Mutating a minibinder against a Bacteroidota response regulatory domain-containing protein

The target is a response regulatory domain-containing protein from Bacteroidota.

Target sequence: MKTGIAQQKNTLAFINDKSPILDLTYNNLVASGIEVLFRSENIKDGLSQLSTLKTLPQVCVIDLDFYDKNILAQLQELRTQYPTIKLISHSDIDTEKVVNPLLEIGFASYLLIGSDVDDFKKAIEGVSNGKRYFSMGVAEIAKEYFRNN

Starting binder sequence: SIEVETPEEFKERITRQLKWLLDILKKLIKAAEKFDPDEEVTKLAREFVEELEEYLEKGFDPADYHDAREVVLIAIRHGNKLALYVERKRRQ

Backbone model:
């Protein structure tokens, strides 16, 4: 059962630095029945691939260096060009300095490292239904952000 | 609405993830040992596997979530280094 609208299959794109172990997690997601439209190693390639698609992914999972101002600027561009794509971050960083800028850009979910297939699927389903989902270590940061905004 | 993982859910998830990574590390170590059992990347990974097994046997308090996530990060780093090493050796 999909999201309860005319029951449409969840579709996904990945944008992440090269990581063999993370690739295994993504392979397990595909094996579980998630439709992945593409995976790219950076936002520039991801934007290029998005520009060629006739049907956009519902969700994009992003694991990049979120301290990098150029990455943040490119994420803002992605959000501006494709406002209907729900953004999920995956990161080892659990500080306000990183979390808050991503929430300001419009990320609907922030997953901390150690997320398994089930956690990714929970986040994907949640954001596809208009909810937000956050790992335990960033929950208070997210609650405070949305209280003030 | 905002959904948040509980400490109990965190502990269960991290434990499952670390067991999965342990299995991967053991497989990658075996693959790497076929090329050179004394390679530095392989020796360090074997040492970490012993530490990870002790960590899993002892268990952890979810209140120590920074430490638990650091163990996951270190496991992933060992796995990535081993995987890239094995890939390079298979291409030679």
């Amino acid at each position: 059962m999909k999201t309860g609208i005319a029951q449409q299959k969840n579709t996904l794109a990945f944008i992440n630095d090269k990581s063999p172990i993370l690739d295994l997690t993504y392979n397990n997601l595909v094996a579980s029945g998630i439709e992945v439209l593409f995976r790219s190693e950076n936002i520039k390639d991801g934007l290029s691939q998005l520009s060629t698609l006739k049907t956009l992914p519902q969700v994009c999972v992003i694991d990049l260096d979120f301290y990098d101002k150029n990455i943040l600027a490119q994420l803002q561009e992605l959000r501006t060009q494709y406002p209907t794509i729900k953004l999920i971050s995956h990161s080892d960083i659990d500080t306000e300095k990183v979390v808050n800028p991503l929430l300001e850009i419009g990320f609907a979910s922030y997953l901390l490292i150690g997320s398994d297939v089930d956690d990714f699927k929970k986040a994907i389903e949640g954001v596809s239904n208009g909810k937000r989902y956050f790992s335990m270590g960033v929950a208070e940061i997210a609650k405070e952000y949305f209280r003030n905004n | 609405s905002i959904e948040v993982e509980t400490p109990e859910e965190f502990k269960e998830r991290i434990t499952r993830q670390l067991k999965w990574l342990l299995d991967i590390l053991k497989k990658l170590i075996k693959a790497a040992e076929k090329f050179d059992p004394d390679e530095e990347v392989t020796k360090l990974a074997r040492e970490f596997v012993e530490e990870l097994e002790e960590y899993l046997e002892k268990g952890f308090d979810p209140a120590d979530y920074h430490d638990a996530r650091e163990v996951v990060l270190i496991a992933i780093r060992h796995g990535n280094k081993l995987a890239l090493y094995v890939e390079r050796k298979r291409r030679q």

Every structure and binding outcome described here is a computational prediction rather than a measurement.

Design 1. Carrying E39A+V72L, the binder is predicted to bind better than the starting template. In its third helix, Val72 only grazes target Ile113 and Gly114, whereas the longer Leu72 rests against Gly114. Binder loop position 39 has no lasting target contact as either residue. Elsewhere, binder Glu5 and Gln17 gain hydrogen bonds to the target backbone at Phe134 and Gly114, and binder Leu21 meets target Ile21, although binder Asn80 loses its hydrogen bond to target Ser19. Leucine plausibly fills space beside the glycine, but neither mutation is tested alone. This design becomes the template.

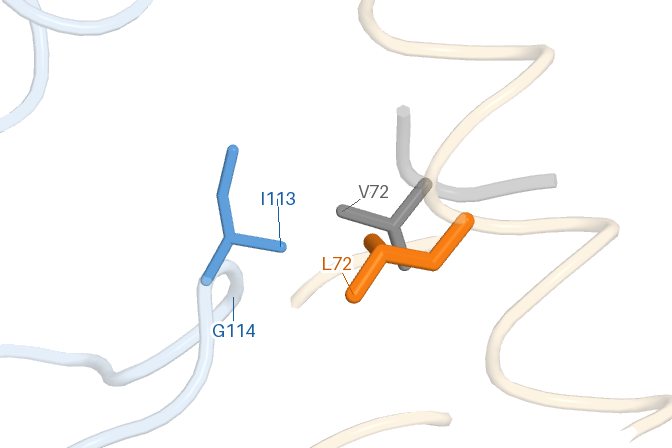
V72L beside target Ile113 and Gly114, with the old side chain in gray, the new one in orange and target residues in blue. Dashes in these pictures mark polar contacts in a single prediction; some don't hold up in repeat predictions, and the text doesn't count them.

Design 2. F10W leaves the design a stronger predicted binder than the template. Position 10, in the binder's first helix, lies against target Met136 both before and after, so the contacts alone do not explain the gain. Methionine pairs well with aromatic rings, and tryptophan's broader face may cover it more fully. Trp10 joins the template.

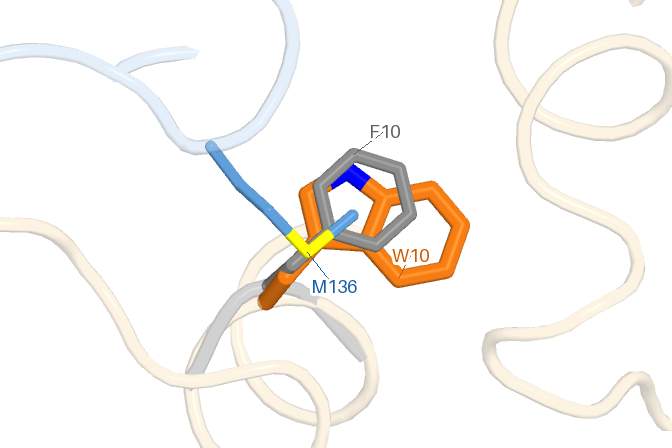
F10W with target Met136.

Design 3. For predicted binding to the target, I74L is about neutral. Position 74 is in the binder's third helix, and neither isoleucine nor leucine keeps in contact with the target from there. Exchanging similar hydrophobic side chains away from the interface would be expected to change little. The template stays as it is.

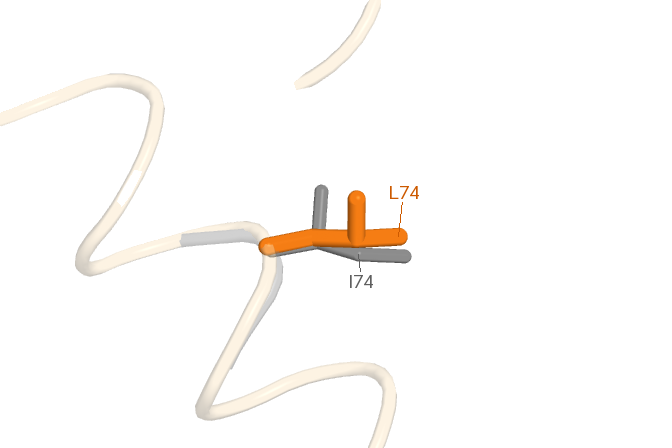
I74L, with no target residue close enough to be drawn.

Design 4. A quick look at Y55F+I74L+L84E suggests that it helps predicted binding. Binder positions 55, in the second helix, and 74 make no sustained target contact before or after. In the third helix, Leu84 leans on target Pro20, which Glu84 only brushes. Farther off, binder Val4 gains contact with target Lys143, and binder Arg13 trades packing against target Asp116 for Gly114. These shifts offer no clear explanation, and although I74L alone is neutral, the credit cannot be assigned to one mutation. All three enter the template.

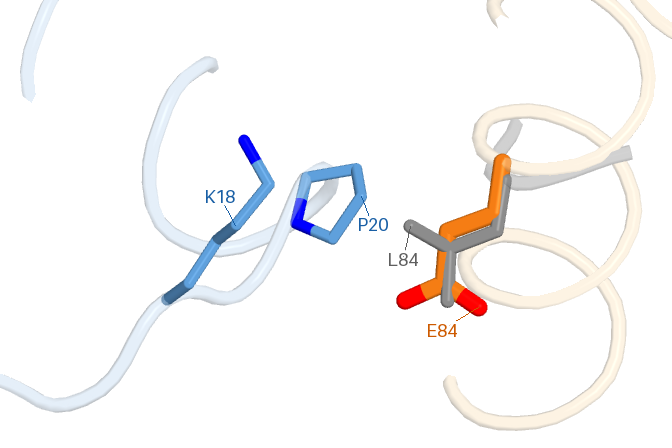
L84E with target Lys18 and Pro20.

Design 5. With R13L, predicted binding goes down. Arg13, in the binder's first helix, forms a salt bridge with target Asp119 and a hydrogen bond to the backbone of target Gly114, while lying against both. Leu13 still touches target Ser115, Asp116 and Asp119, but its side chain can make neither polar interaction. This acidic patch appears to prefer a positively charged hydrogen-bond donor to plain hydrocarbon. The template keeps Arg13.

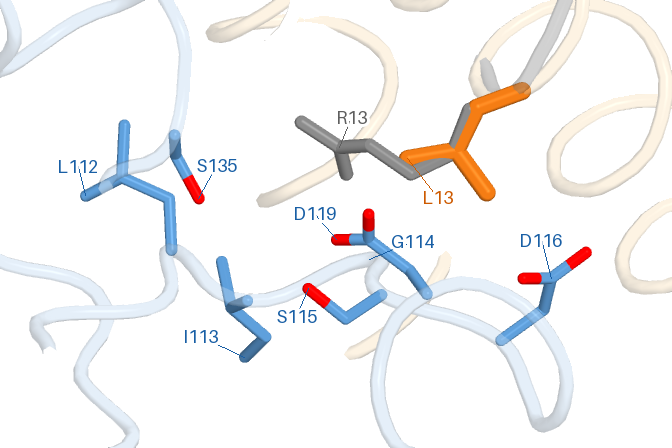
R13L with target Gly114, Ser115, Asp116, Asp119 and their neighbours.

Design 6. V4W+E5L leaves the design a much weaker predicted binder. On the binder's strand, Trp4 touches target Ala139 and Lys143, as Val4 does. The larger change is in the adjoining loop, where Glu5 hydrogen-bonds to the backbone of target Phe134 and Met136 and nestles against Ser135 and Met136. Leu5 makes only glancing contacts. Binder Glu9 also loses its salt bridge to target Lys122, and binder Arg13 lets go of target Gly114, though new salt bridges form to target Asp116 and Asp118. Losing the Glu5 contacts is a likely cause, but the bulk of Trp4 may contribute. Neither mutation is kept.

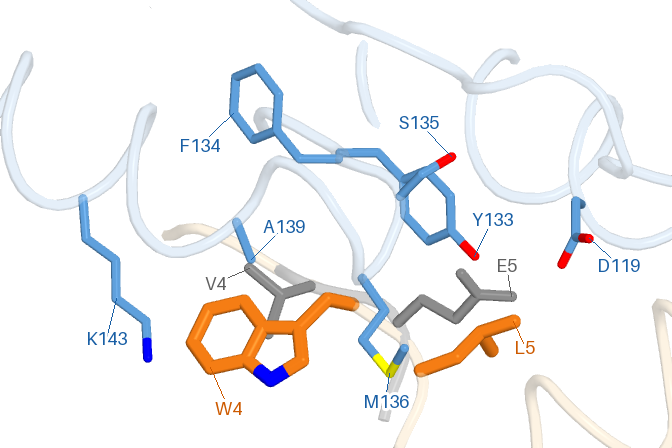
V4W+E5L with target Asp119, Tyr133 through Met136, Ala139 and Lys143.

Design 7. For predicted binding, L72K is severely detrimental. In the template, binder Leu72 fits against Ile113 and Gly114 in a target loop. The lysine variant cannot be placed reliably on the target, so there are no new contacts to read. A reasonable inference is that this snug, largely nonpolar site cannot repay the cost of stripping water from a charged group. Leu72 stays.

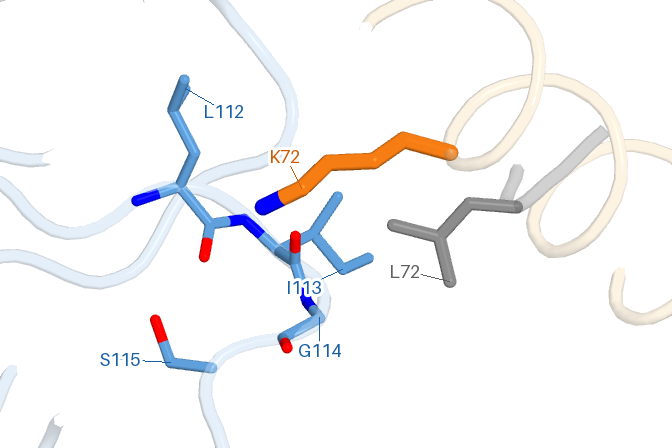
L72K laid onto the template's pose, with target Leu112, Ile113, Gly114 and Ser115.

Design 8. Carrying E3L, the binder is expected to bind much like the template. Glu3, on the binder's strand, forms a salt bridge with target Lys131 and pairs backbone to backbone with target Arg132 and Phe134. Leu3 preserves that pairing and lies against target Lys131 and Tyr133. The salt bridge disappears, as does the one between binder Arg13 and target Asp119. The backbone may matter more than the side chain here, or the new packing may offset the lost charge pairs. The mutation is not adopted.

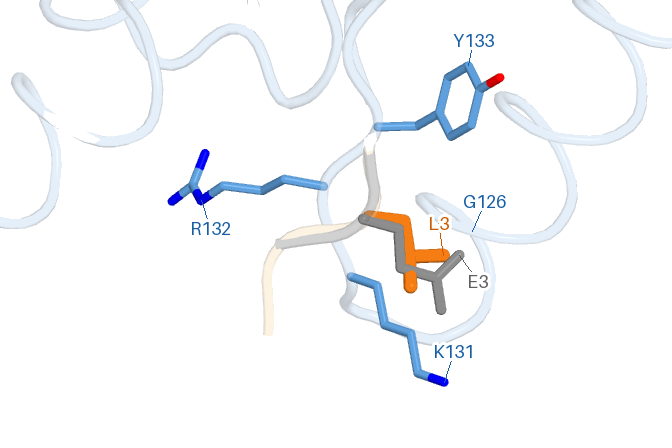
E3L with target Gly126, Lys131, Arg132 and Tyr133.

Design 9. E5L+I24V+E84W seems to hurt predicted binding badly. In the binder's first helix, Val24 retains the contact that Ile24 makes with target Leu24, and in the third, Trp84 restores packing against target Pro20. Binder Leu5, however, again lacks glutamate's hold on target Phe134 through Met136. As in design 6, binder Glu9 parts from target Lys122, and binder Arg13 loses its hydrogen bond to target Gly114. Two large drops sharing E5L point to that mutation without isolating it. Glu5 thus appears useful despite sitting near the like charge of target Asp119. The template is unchanged.

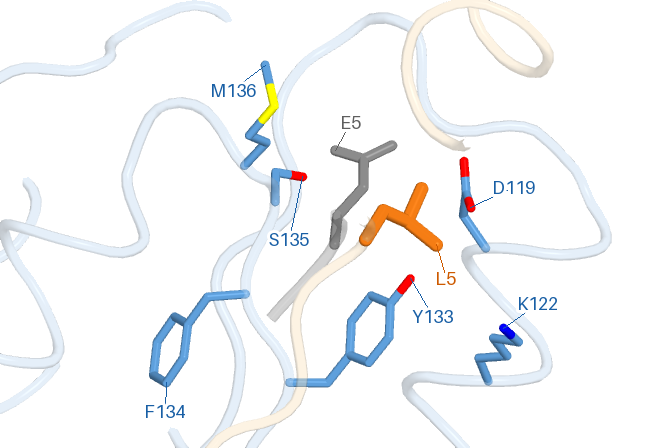
E5L with target Asp119, Lys122 and Tyr133 through Met136.

Design 10. With W20T, predicted binding falls sharply. Trp20, in the binder's first helix, covers Ile21 and Leu24 on a target helix. The small, polar threonine scarcely reaches Leu24 and loses Ile21, while binder Arg13 no longer presses against target Gly114. This single mutation suggests that the hydrophobic patch needs a large nonpolar partner. Trp20 is retained.

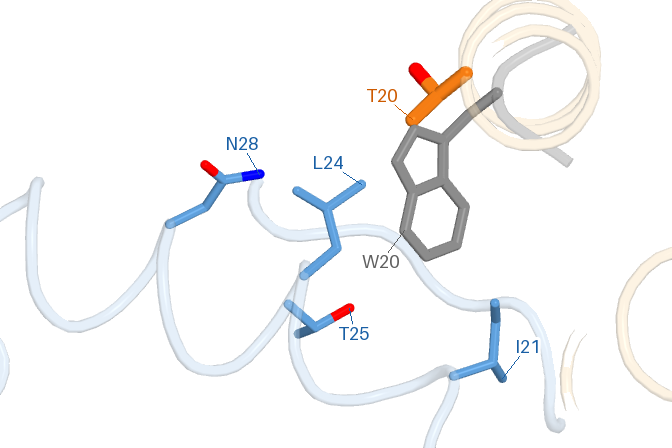
W20T with target Ile21, Leu24, Thr25 and Asn28.

Design 11. Carrying R69Q, the binder is modelled as binding about as well as the template. Arg69, in its third helix, makes a salt bridge with target Asp94 and a hydrogen bond to the backbone of target Asp92. Gln69 gives up both and merely skims target Leu112 and Ile113. Binder Leu73 gains contact with target Asp92, while binder Trp20 loses target Ile21. The contacts do not show why this costs so little, though a salt bridge can be worth little when water competes for both partners. The template keeps Arg69.

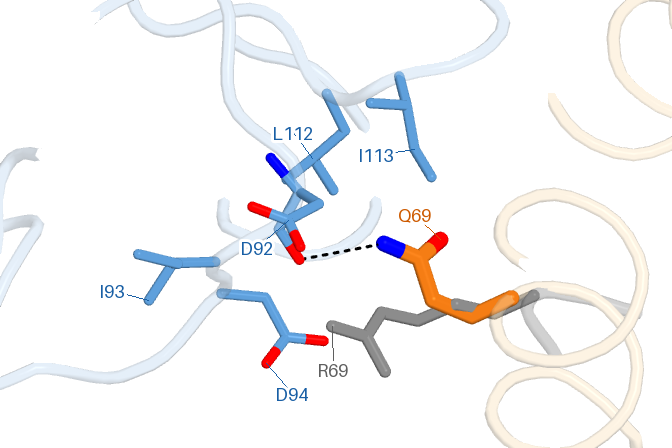
R69Q with target Asp92, Ile93, Asp94, Leu112 and Ile113.

Design 12. E3L+W10R leaves the design a far weaker predicted binder. No trustworthy arrangement of the complex emerges, so the contacts of binder Leu3 and Arg10 are unknown. Because E3L alone is about neutral, suspicion falls on W10R, which replaces the aromatic surface against target Met136 with a flexible, charged side chain. An effect of the combination remains possible. Both mutations are set aside.

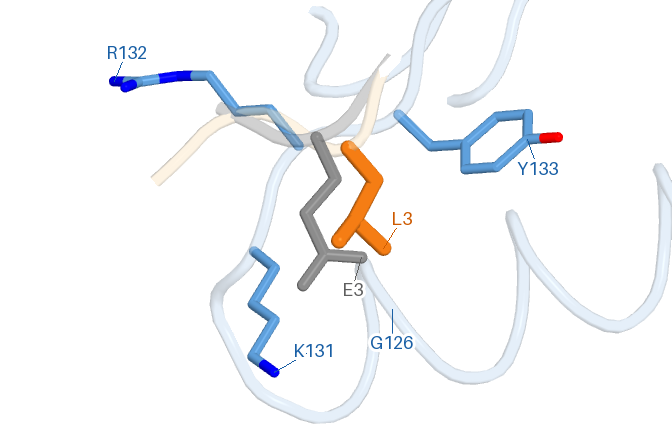
E3L, one mutation of the pair, with target Gly126, Lys131, Arg132 and Tyr133.

Design 13. For predicted binding, V4W+W10F+I76T is detrimental. All three binder positions keep their partners: Trp4 touches target Ala139 and Lys143 and adds Phe134, Phe10 stays on target Met136, and Thr76, in the third helix, still meets target Ile21 and Ile113. However, W10F reverses the favorable change of design 2, and I76T puts a hydroxyl group between two hydrophobic side chains. Either could explain the drop, as could crowding by Trp4. None is carried forward.

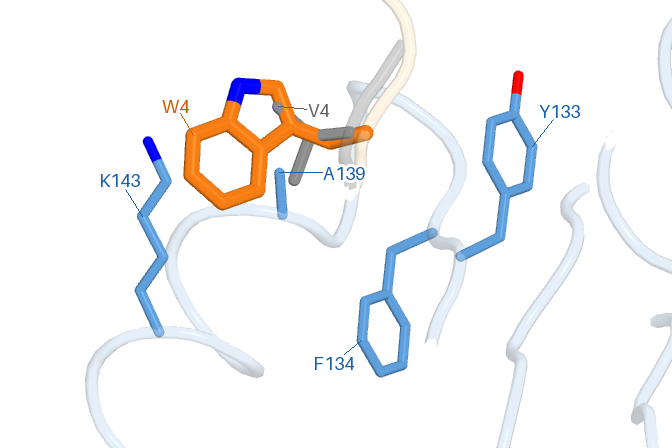
V4W with target Tyr133, Phe134, Ala139 and Lys143.

Design 14. At a glance, T42V+G79A seems neutral for predicted binding. Position 42, in the binder's second helix, has no persistent target contact either way. In the third helix, Ala79 sets a methyl group against target Ile21, which Gly79 hardly reaches, and binder Ile24 also gains contact with that residue. The additions may count for little because the binder already surrounds target Ile21. The template remains the same.

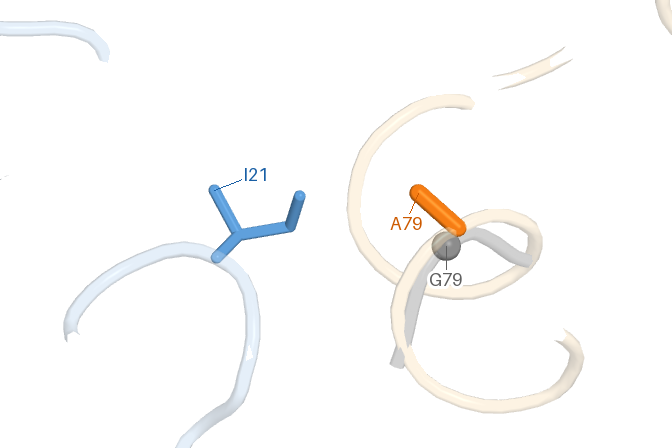
G79A with target Ile21.

Design 15. With W10H, predicted binding goes down. Binder His10 still contacts target Met136, but with a smaller, more polar ring than tryptophan's. Nearby, binder Glu5 loses its backbone hydrogen bond to target Phe134 and its contact with Ser135. The binder's strand also adjusts, with Val4 exchanging target Lys143 for Met136. Taken with the phenylalanine and arginine variants, this suggests that position 10 is best served by a broad, mostly nonpolar ring. Trp10 stays.

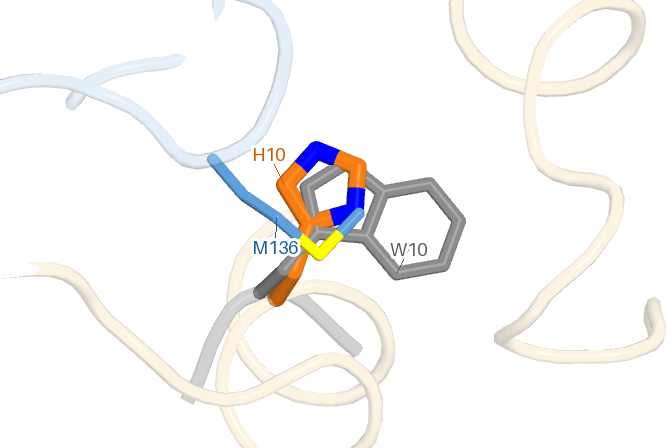
W10H with target Met136.

The best design overall is design 4, which carries F10W+E39A+Y55F+V72L+I74L+L84E. It is predicted to bind far better than the starting binder, and its interface is modelled with confidence.

Final binder sequence: SIEVETPEEWKERITRQLKWLLDILKKLIKAAEKFDPDAEVTKLAREFVEELEEFLEKGFDPADYHDAREVLLLAIRHGNKLAEYVERKRRQ

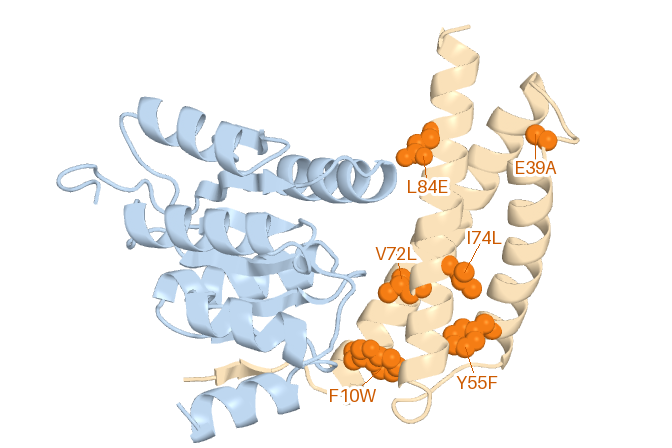
The whole final complex, with the target in pale blue, the binder in pale orange and side chains that differ from the start as orange spheres.

Against this target, the predictions favor hydrophobic side chains of ample size at three sites: binder Trp10 on target Met136, binder Trp20 on target Ile21 and Leu24, and binder Leu72 on target Ile113 and Gly114. Smaller or more polar residues at 10 and 20, and lysine at 72, all fare worse. Binder Val4 and Ile76 also look worth keeping, although they are changed only alongside other mutations.

Among polar contacts, the predictions favor arginine over leucine at binder position 13, facing target Asp119 and the Gly114 backbone. They also favor a binder strand paired with target Arg132 and Phe134, followed by Glu5, where leucine is probably best avoided. Binder positions 3 and 69 can each give up a salt bridge at little predicted cost, and extra packing from position 79 brings no evident gain.